# Changing a minibinder against a putative restriction endonuclease domain

The target was a bacterial protein containing a putative restriction endonuclease domain. Its site combined a stretch of strands with neighbouring short helices and loops.

Target sequence: MSPSFYHSAIMAVVASVINNLRRFRAFTELTIVIGDKDYTPDISVYPWKKVDYYSGDIIKMKELPLLAIEILSPTQGAQELFDKAKIYLQAGIQSVWIVQPLAHTISVLNHQETKHYHEGMIQDITGITLNIATIFDEDEDDDSASNI

Starting binder, 93 residues: NKRRRLREVVEEALEFLIRKGNYDIDFAFLLHYLENYLWRILREIADDDDDYDDRIDEQLELIKDYFRDMFGISDDDYDDFVDYLKELIRELQ

Every structure and outcome here came from prediction, with no assay behind it.

The binder's second helix lay along the target's Gln100 to Thr105 and reached His116 and His118. Its third helix covered the target's Thr75 to Phe82. Each trial changed binder residues in the incumbent, the best design up to that point.

## Trial 1

Tyr37→Val was paired with Gln59→Ile. Tyr37 lay against the target's Leu102 and Ala103, with a backbone hydrogen bond to Leu102, while Gln59 grazed its Pro74 and Leu102. Predicted binding was essentially unchanged, and the incumbent stayed. Val37 kept both packing partners without the hydrogen bond, and Ile59 made no lasting contact. A small hydrophobic side chain apparently sufficed at 37.

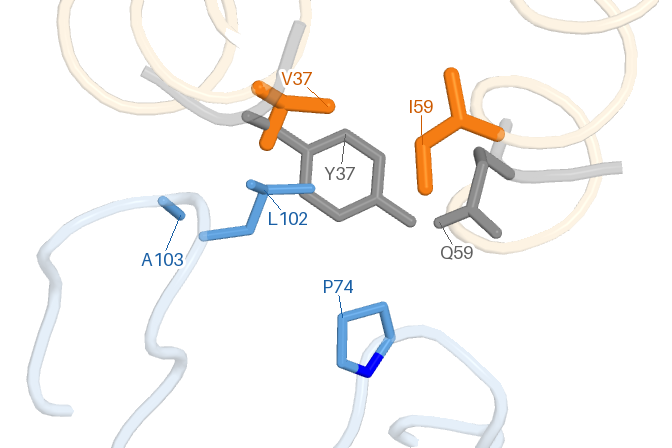
Tyr37→Val and Gln59→Ile near target Pro74, Leu102 and Ala103, with old side chains gray, new ones orange and target residues blue. Each close-up shows one of several predicted models, with close polar atoms joined by dashes; the text counts only contacts that most of the models share.

## Trial 2

The changes were Arg3→Gln, Asp47→Gly and Tyr66→Asn. Arg3 formed a salt bridge with target Asp142, Asp47 sat in a loop without steady contact, and Tyr66 rested on target Ala78 and Phe82. The variant was predicted to bind far worse and was dropped. No reliable complex emerged. Losing the charge pair, losing the ring or loosening the loop could each have contributed.

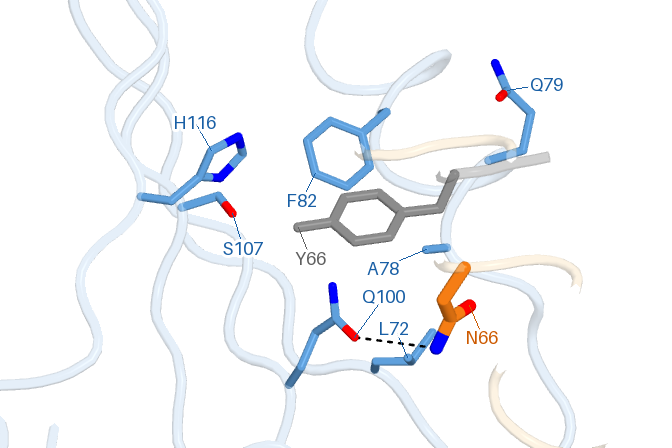
Tyr66→Asn near target Ala78, Gln79 and Phe82.

## Trial 3

Phe29→Leu and Tyr37→Arg both fell in the second helix. Phe29 covered target Thr105, His116 and His118, and Tyr37 met target Leu102 and Ala103. The pair came out far behind in the prediction and was discarded. Its placement was uncertain, but leucine lacks a flat face for the histidines, and arginine may have suited the nonpolar Leu102 patch poorly.

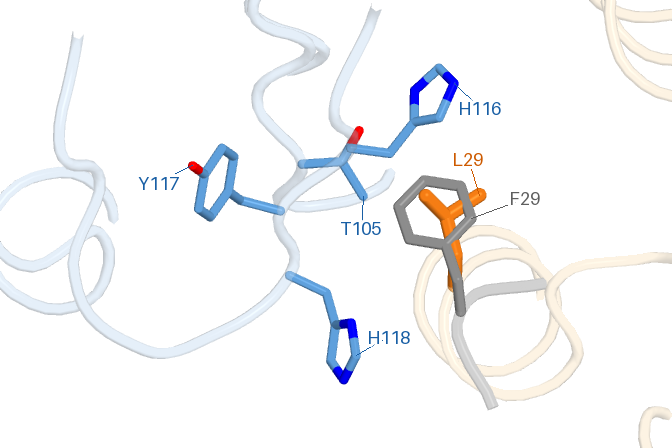
Phe29→Leu, overlaid on the earlier pose, with target Thr105, His116, Tyr117 and His118.

## Trial 4

Phe29→Val came with Asp65→Val and Tyr66→Phe. The old residues touched, respectively, the target's Thr105 and nearby histidines, its Gln79, and its Ala78 and Phe82. This combination was expected to be a much weaker binder, so the incumbent stood. Without a trustworthy pose, I would suspect the valines, one shrinking a broad contact and the other removing a polar neighbour of Gln79.

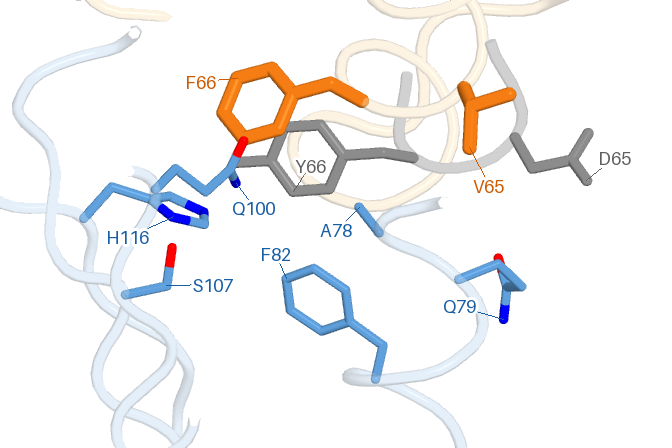
Tyr66→Phe and Asp65→Val near target Ala78, Gln79 and Phe82.

## Trial 5

Three phenylalanines entered through Tyr33→Phe, Arg43→Phe and Met70→Phe. Tyr33 hydrogen-bonded to target Gln100 and lay against Ala103, Arg43 brushed target Ile148, and Met70 contacted target Phe82 and His116. The changes were predicted to diminish binding sharply, and none was kept. The complex could not be placed with confidence. Phe33 lacked the hydroxyl to offer Gln100, though crowding by Phe70 was another possible cause.

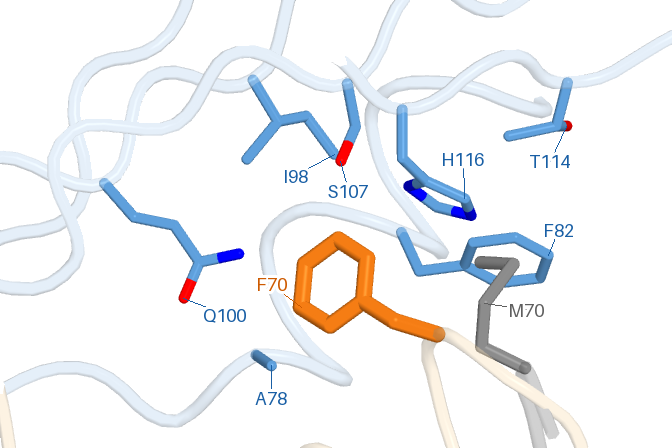
Met70→Phe near target Phe82, Gln100 and His116.

## Trial 6

This trial combined Glu44→Gln, Tyr66→Arg and Gln93→Glu. Only Tyr66 had steady partners, the target's Ala78 and Phe82. The prediction put the variant about level with the incumbent, which remained. Arg66 reached target Leu72 and hydrogen-bonded to the Gln76 backbone, while Gln44 bonded to target Tyr6. Binder Leu62 lost its backbone bond to target Ala78. The new polar contacts perhaps offset the losses, so a ring at 66 was not indispensable.

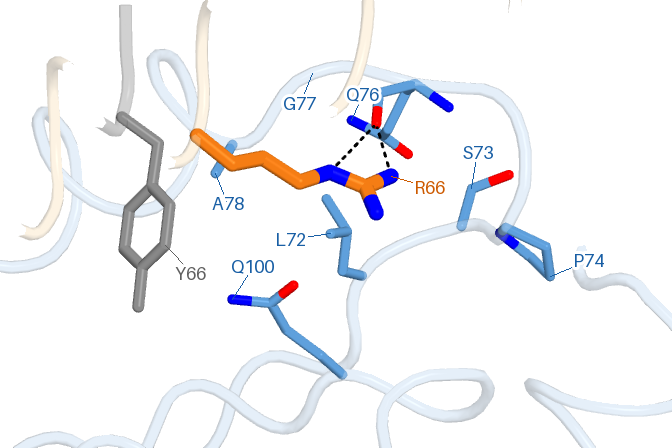
Tyr66→Arg near target Leu72, Gln76 and Ala78.

## Trial 7

Asp47→Asn altered a loop residue with no regular partner, and Asp65→Glu lengthened the acid beside target Gln79. Expected binding hardly moved, and neither change was adopted. Glu65 still met Gln79, suggesting room for either acid.

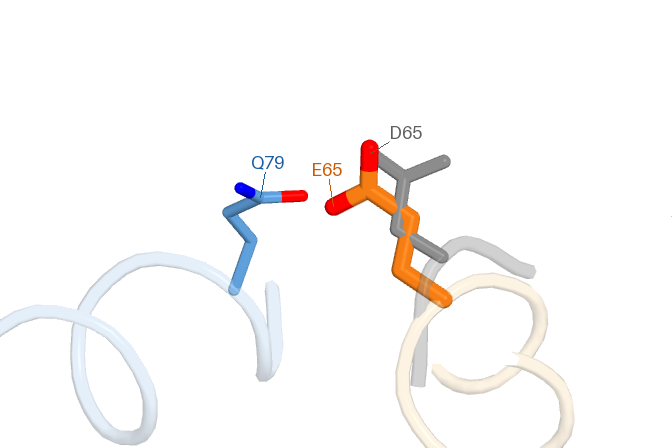
Asp65→Glu beside target Gln79.

## Trial 8

Ile25→Val accompanied Tyr66→Phe. Ile25 sat in a loop without sustained target contact, while Tyr66 lay on target Ala78 and Phe82. The pair was predicted to boost binding and became the incumbent. Phe66 kept both partners and added target His116, and binder Phe29 gained target Tyr117. Removing the hydroxyl may have let the ring settle into this largely nonpolar patch, although an indirect effect of Val25 could not be excluded.

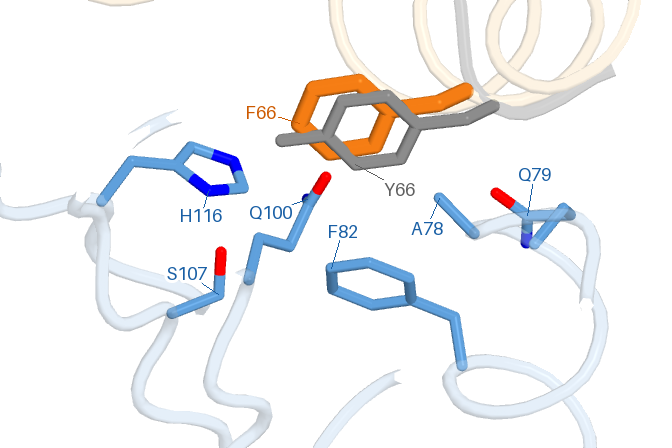
Tyr66→Phe near target Ala78, Phe82 and His116.

## Trial 9

Phe29→His was joined by Asp65→Glu. Phe29 now spanned target Thr105 and His116 to His118, and Asp65 touched target Gln79. The variant scored far below the incumbent in the prediction and was set aside. It yielded no dependable pose. Since Glu65 had been tolerated in trial 7, the smaller, more polar ring at 29 was the likelier cause.

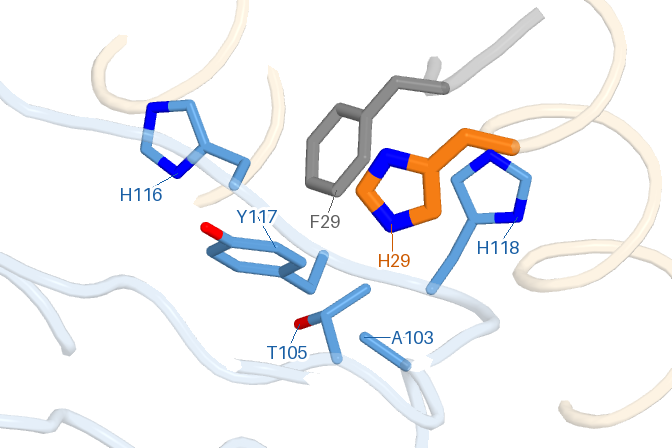
Phe29→His near target Thr105, His116, Tyr117 and His118.

## Trial 10

Asn1→Asp, Leu6→Pro and Phe66→Leu went in together. Asn1 and Leu6 only skimmed target Asp143 and Ile148, respectively, whereas Phe66 contacted target Ala78, Phe82 and His116. Predicted binding fell steeply, leaving the incumbent in place. With no convincing complex to inspect, two explanations remained plausible: proline could have disrupted the first helix, or leucine could have filled the patch less well.

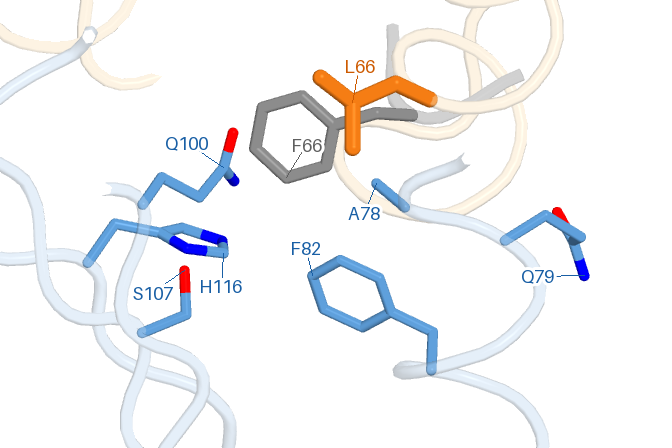
Phe66→Leu near target Ala78, Phe82 and His116.

## Trial 11

The changes were Phe29→Tyr, Met70→Glu and Tyr78→Phe. Phe29 covered target Thr105 and His116 to His118, Met70 lay against target Phe82 and His116, and binder Tyr78, in the fourth helix, had no steady partner. The variant came out ahead in the prediction, and all three changes were carried forward.

Tyr29 preserved the ring's contacts. Glu70 kept methionine's partners and added a hydrogen bond to target Gln79, while binder Asn36 gained target His104. Retaining the packing while adding polar groups may have suited this partly polar surface, but no change was isolated.

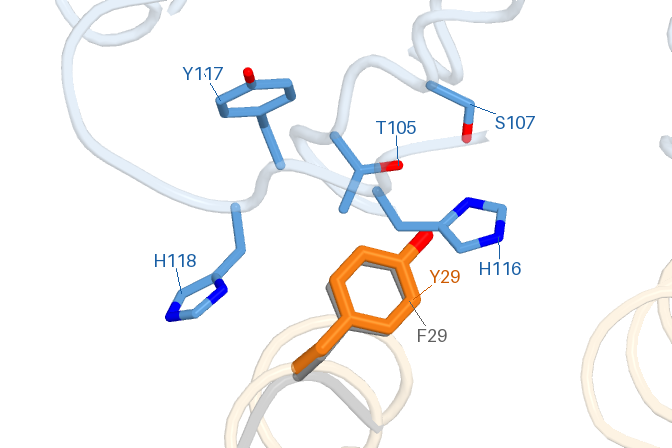
Phe29→Tyr near target Thr105, His116, Tyr117 and His118.

## Trial 12

Arg40→Asn was combined with Leu60→Phe. Arg40 packed against and hydrogen-bonded to target Leu102 and His104, the former through its backbone, and formed a salt bridge with target Asp139. Leu60 had no persistent contact. The result was expected to be a much stronger binder and took over as incumbent.

Asn40 kept only the Leu102 packing and backbone bond, while binder His32 gained target His104. A short amide may have held that bond with less flexibility and crowding. Phe60 stayed off the target but might have steadied the binder's fold, so the credit could not be divided.

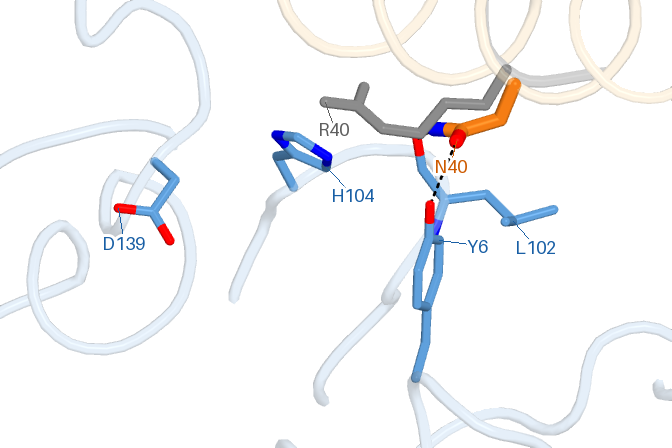
Arg40→Asn near target Tyr6, Leu102, His104 and Asp139.

## Trial 13

Glu8→Ala in the first helix and Ser74→Asp in a loop replaced residues without stable target contacts. The prediction showed no real difference, so the incumbent was retained. Neither replacement engaged the target, which probably explained the indifference.

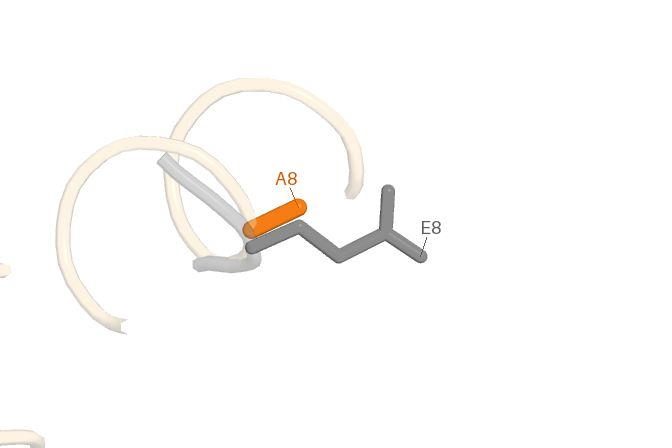
Glu8→Ala, with no target residue near enough to draw.

## Trial 14

Glu58→Arg and Asp77→Leu removed acids from the third and fourth helices, neither in regular contact with the target. The variant was predicted to bind about as well and was not kept. Both new residues remained uninvolved, suggesting that charge mattered little there.

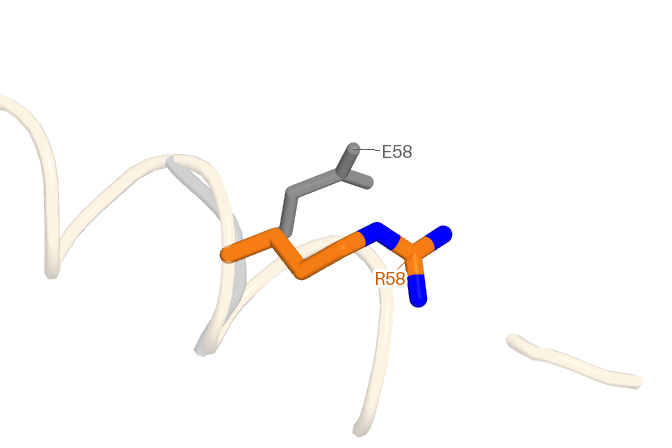
Glu58→Arg, with no target residue within drawing range.

## Trial 15

Arg3→Asn came with Tyr37→Phe. Arg3 no longer had a steady partner, while Tyr37 packed against target Leu102 and shared a backbone bond with it. The pair was predicted to bind much worse and was rejected. No credible pose was found. The earlier contacts did not explain this, since phenylalanine retains the ring and backbone, and valine had been tolerated at 37.

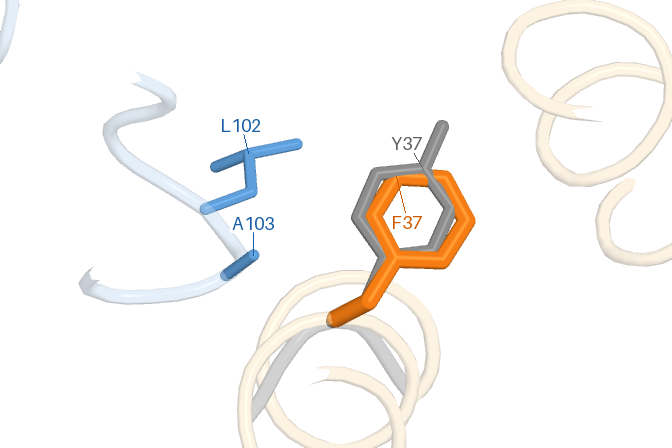
Tyr37→Phe, overlaid on the earlier pose, beside target Leu102 and Ala103.

## Trial 16

Tyr29→Phe and Asn40→Arg restored two starting residues. Tyr29 covered target Thr105 and His116 to His118, and Asn40 bonded to the target's Leu102 backbone. The reversal was predicted to diminish binding greatly, and the incumbent held.

Phe29 kept the same partners, but Arg40 touched Leu102 without the hydrogen bond. Binder Tyr37 also lost its bond to Leu102, and binder His32 and Glu70 lost target His104 and His116, respectively. This supported Tyr29, Asn40 or both as contributors to the earlier predicted gains.

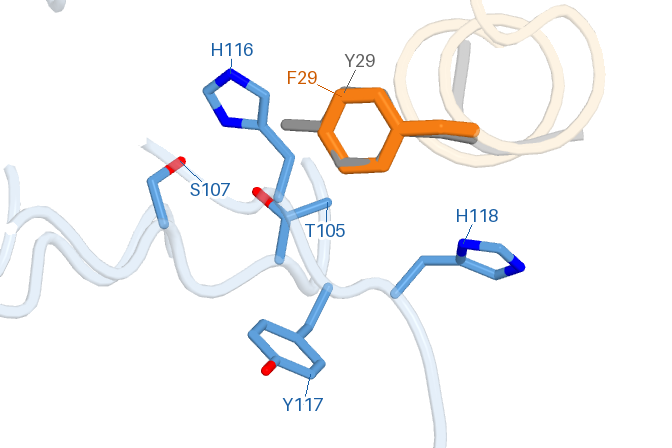
Tyr29→Phe near target Thr105, His116, Tyr117 and His118.

## Trial 17

Glu8→Ala returned alongside Arg19→Lys, both at first-helix positions with no lasting target contact. Predicted binding stayed about where it was, as did the incumbent. The new side chains also found no partners, consistent with a tolerant part of the helix.

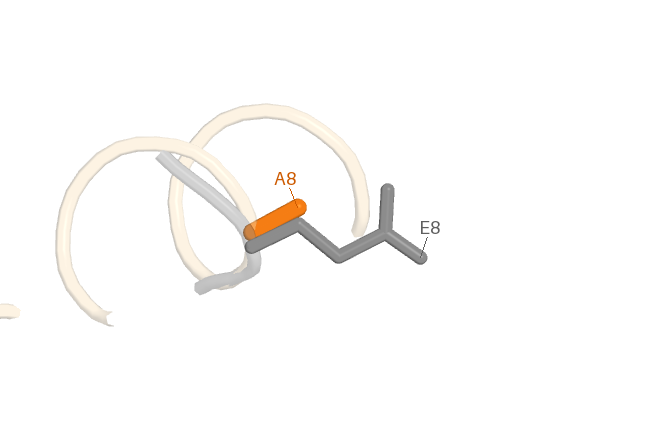
Glu8→Ala, shown without target residues because none lies close enough.

## Trial 18

Asn36→Phe and Tyr37→His changed adjacent residues. Asn36 hydrogen-bonded to the target's Ala103 backbone and contacted its His104, while Tyr37 lay on target Leu102. The variant came out far behind in the prediction and was discarded. Its pose was unreliable. Phenylalanine's bulk and lack of a hydrogen-bonding side chain offered one explanation, and histidine's polarity beside Leu102 another.

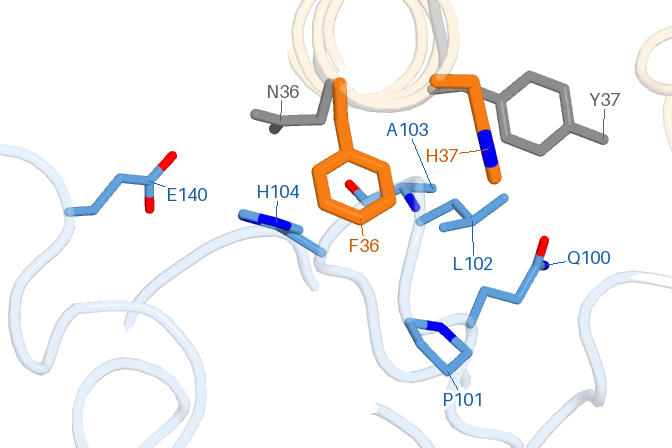
Asn36→Phe and Tyr37→His, overlaid on the earlier pose, near target Leu102, Ala103 and His104.

## What the target wants

The best design came from trial 12. It carried Ile25→Val, Phe29→Tyr, Arg40→Asn, Leu60→Phe, Tyr66→Phe, Met70→Glu and Tyr78→Phe, and was predicted to bind far better than the start, with a confidently modelled interface.

Final binder: NKRRRLREVVEEALEFLIRKGNYDVDFAYLLHYLENYLWNILREIADDDDDYDDRIDEQFELIKDFFRDEFGISDDDFDDFVDYLKELIRELQ

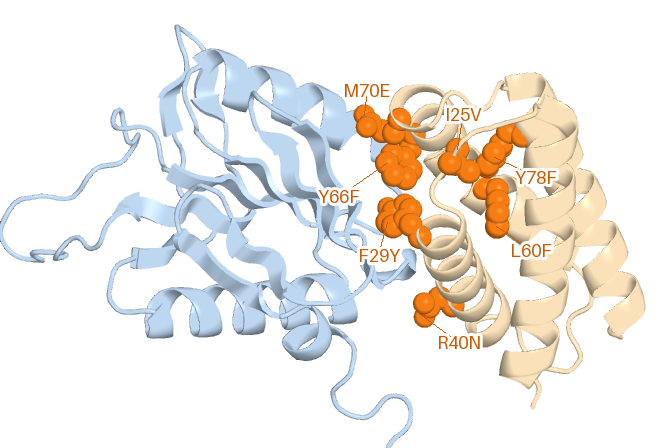
The final complex, with the target pale blue, the binder pale orange and side chains differing from the start as orange spheres.

On the binder's second helix, the predictions favored a large aromatic at 29, tyrosine in the best design, across target Thr105 and His116 to His118. Binder His32, Asn36 and Asn40 supplied compact polar side chains, bonding to the target backbone at His104, Ala103 and Leu102, respectively. Binder Tyr33 hydrogen-bonded to target Gln100, and Tyr37 covered target Leu102.

On the third helix, they favored binder Phe66 against target Ala78, Phe82 and His116, supported by Glu70 and Phe71. Binder Leu62 met the target's Thr75 to Ala78 segment, while the acids at binder positions 65 and 69 faced target Gln79.

The predictions argued against leucine, valine or histidine at binder position 29, removing the hydrogen-bonding groups at 33 or 36, restoring Phe29 and Arg40 together, and placing proline within a helix. Arginine, phenylalanine and histidine at 37, and asparagine and leucine at 66, also appeared only in much weaker predicted binders. Every trial combined changes, so these cautions about individual positions remain inferences.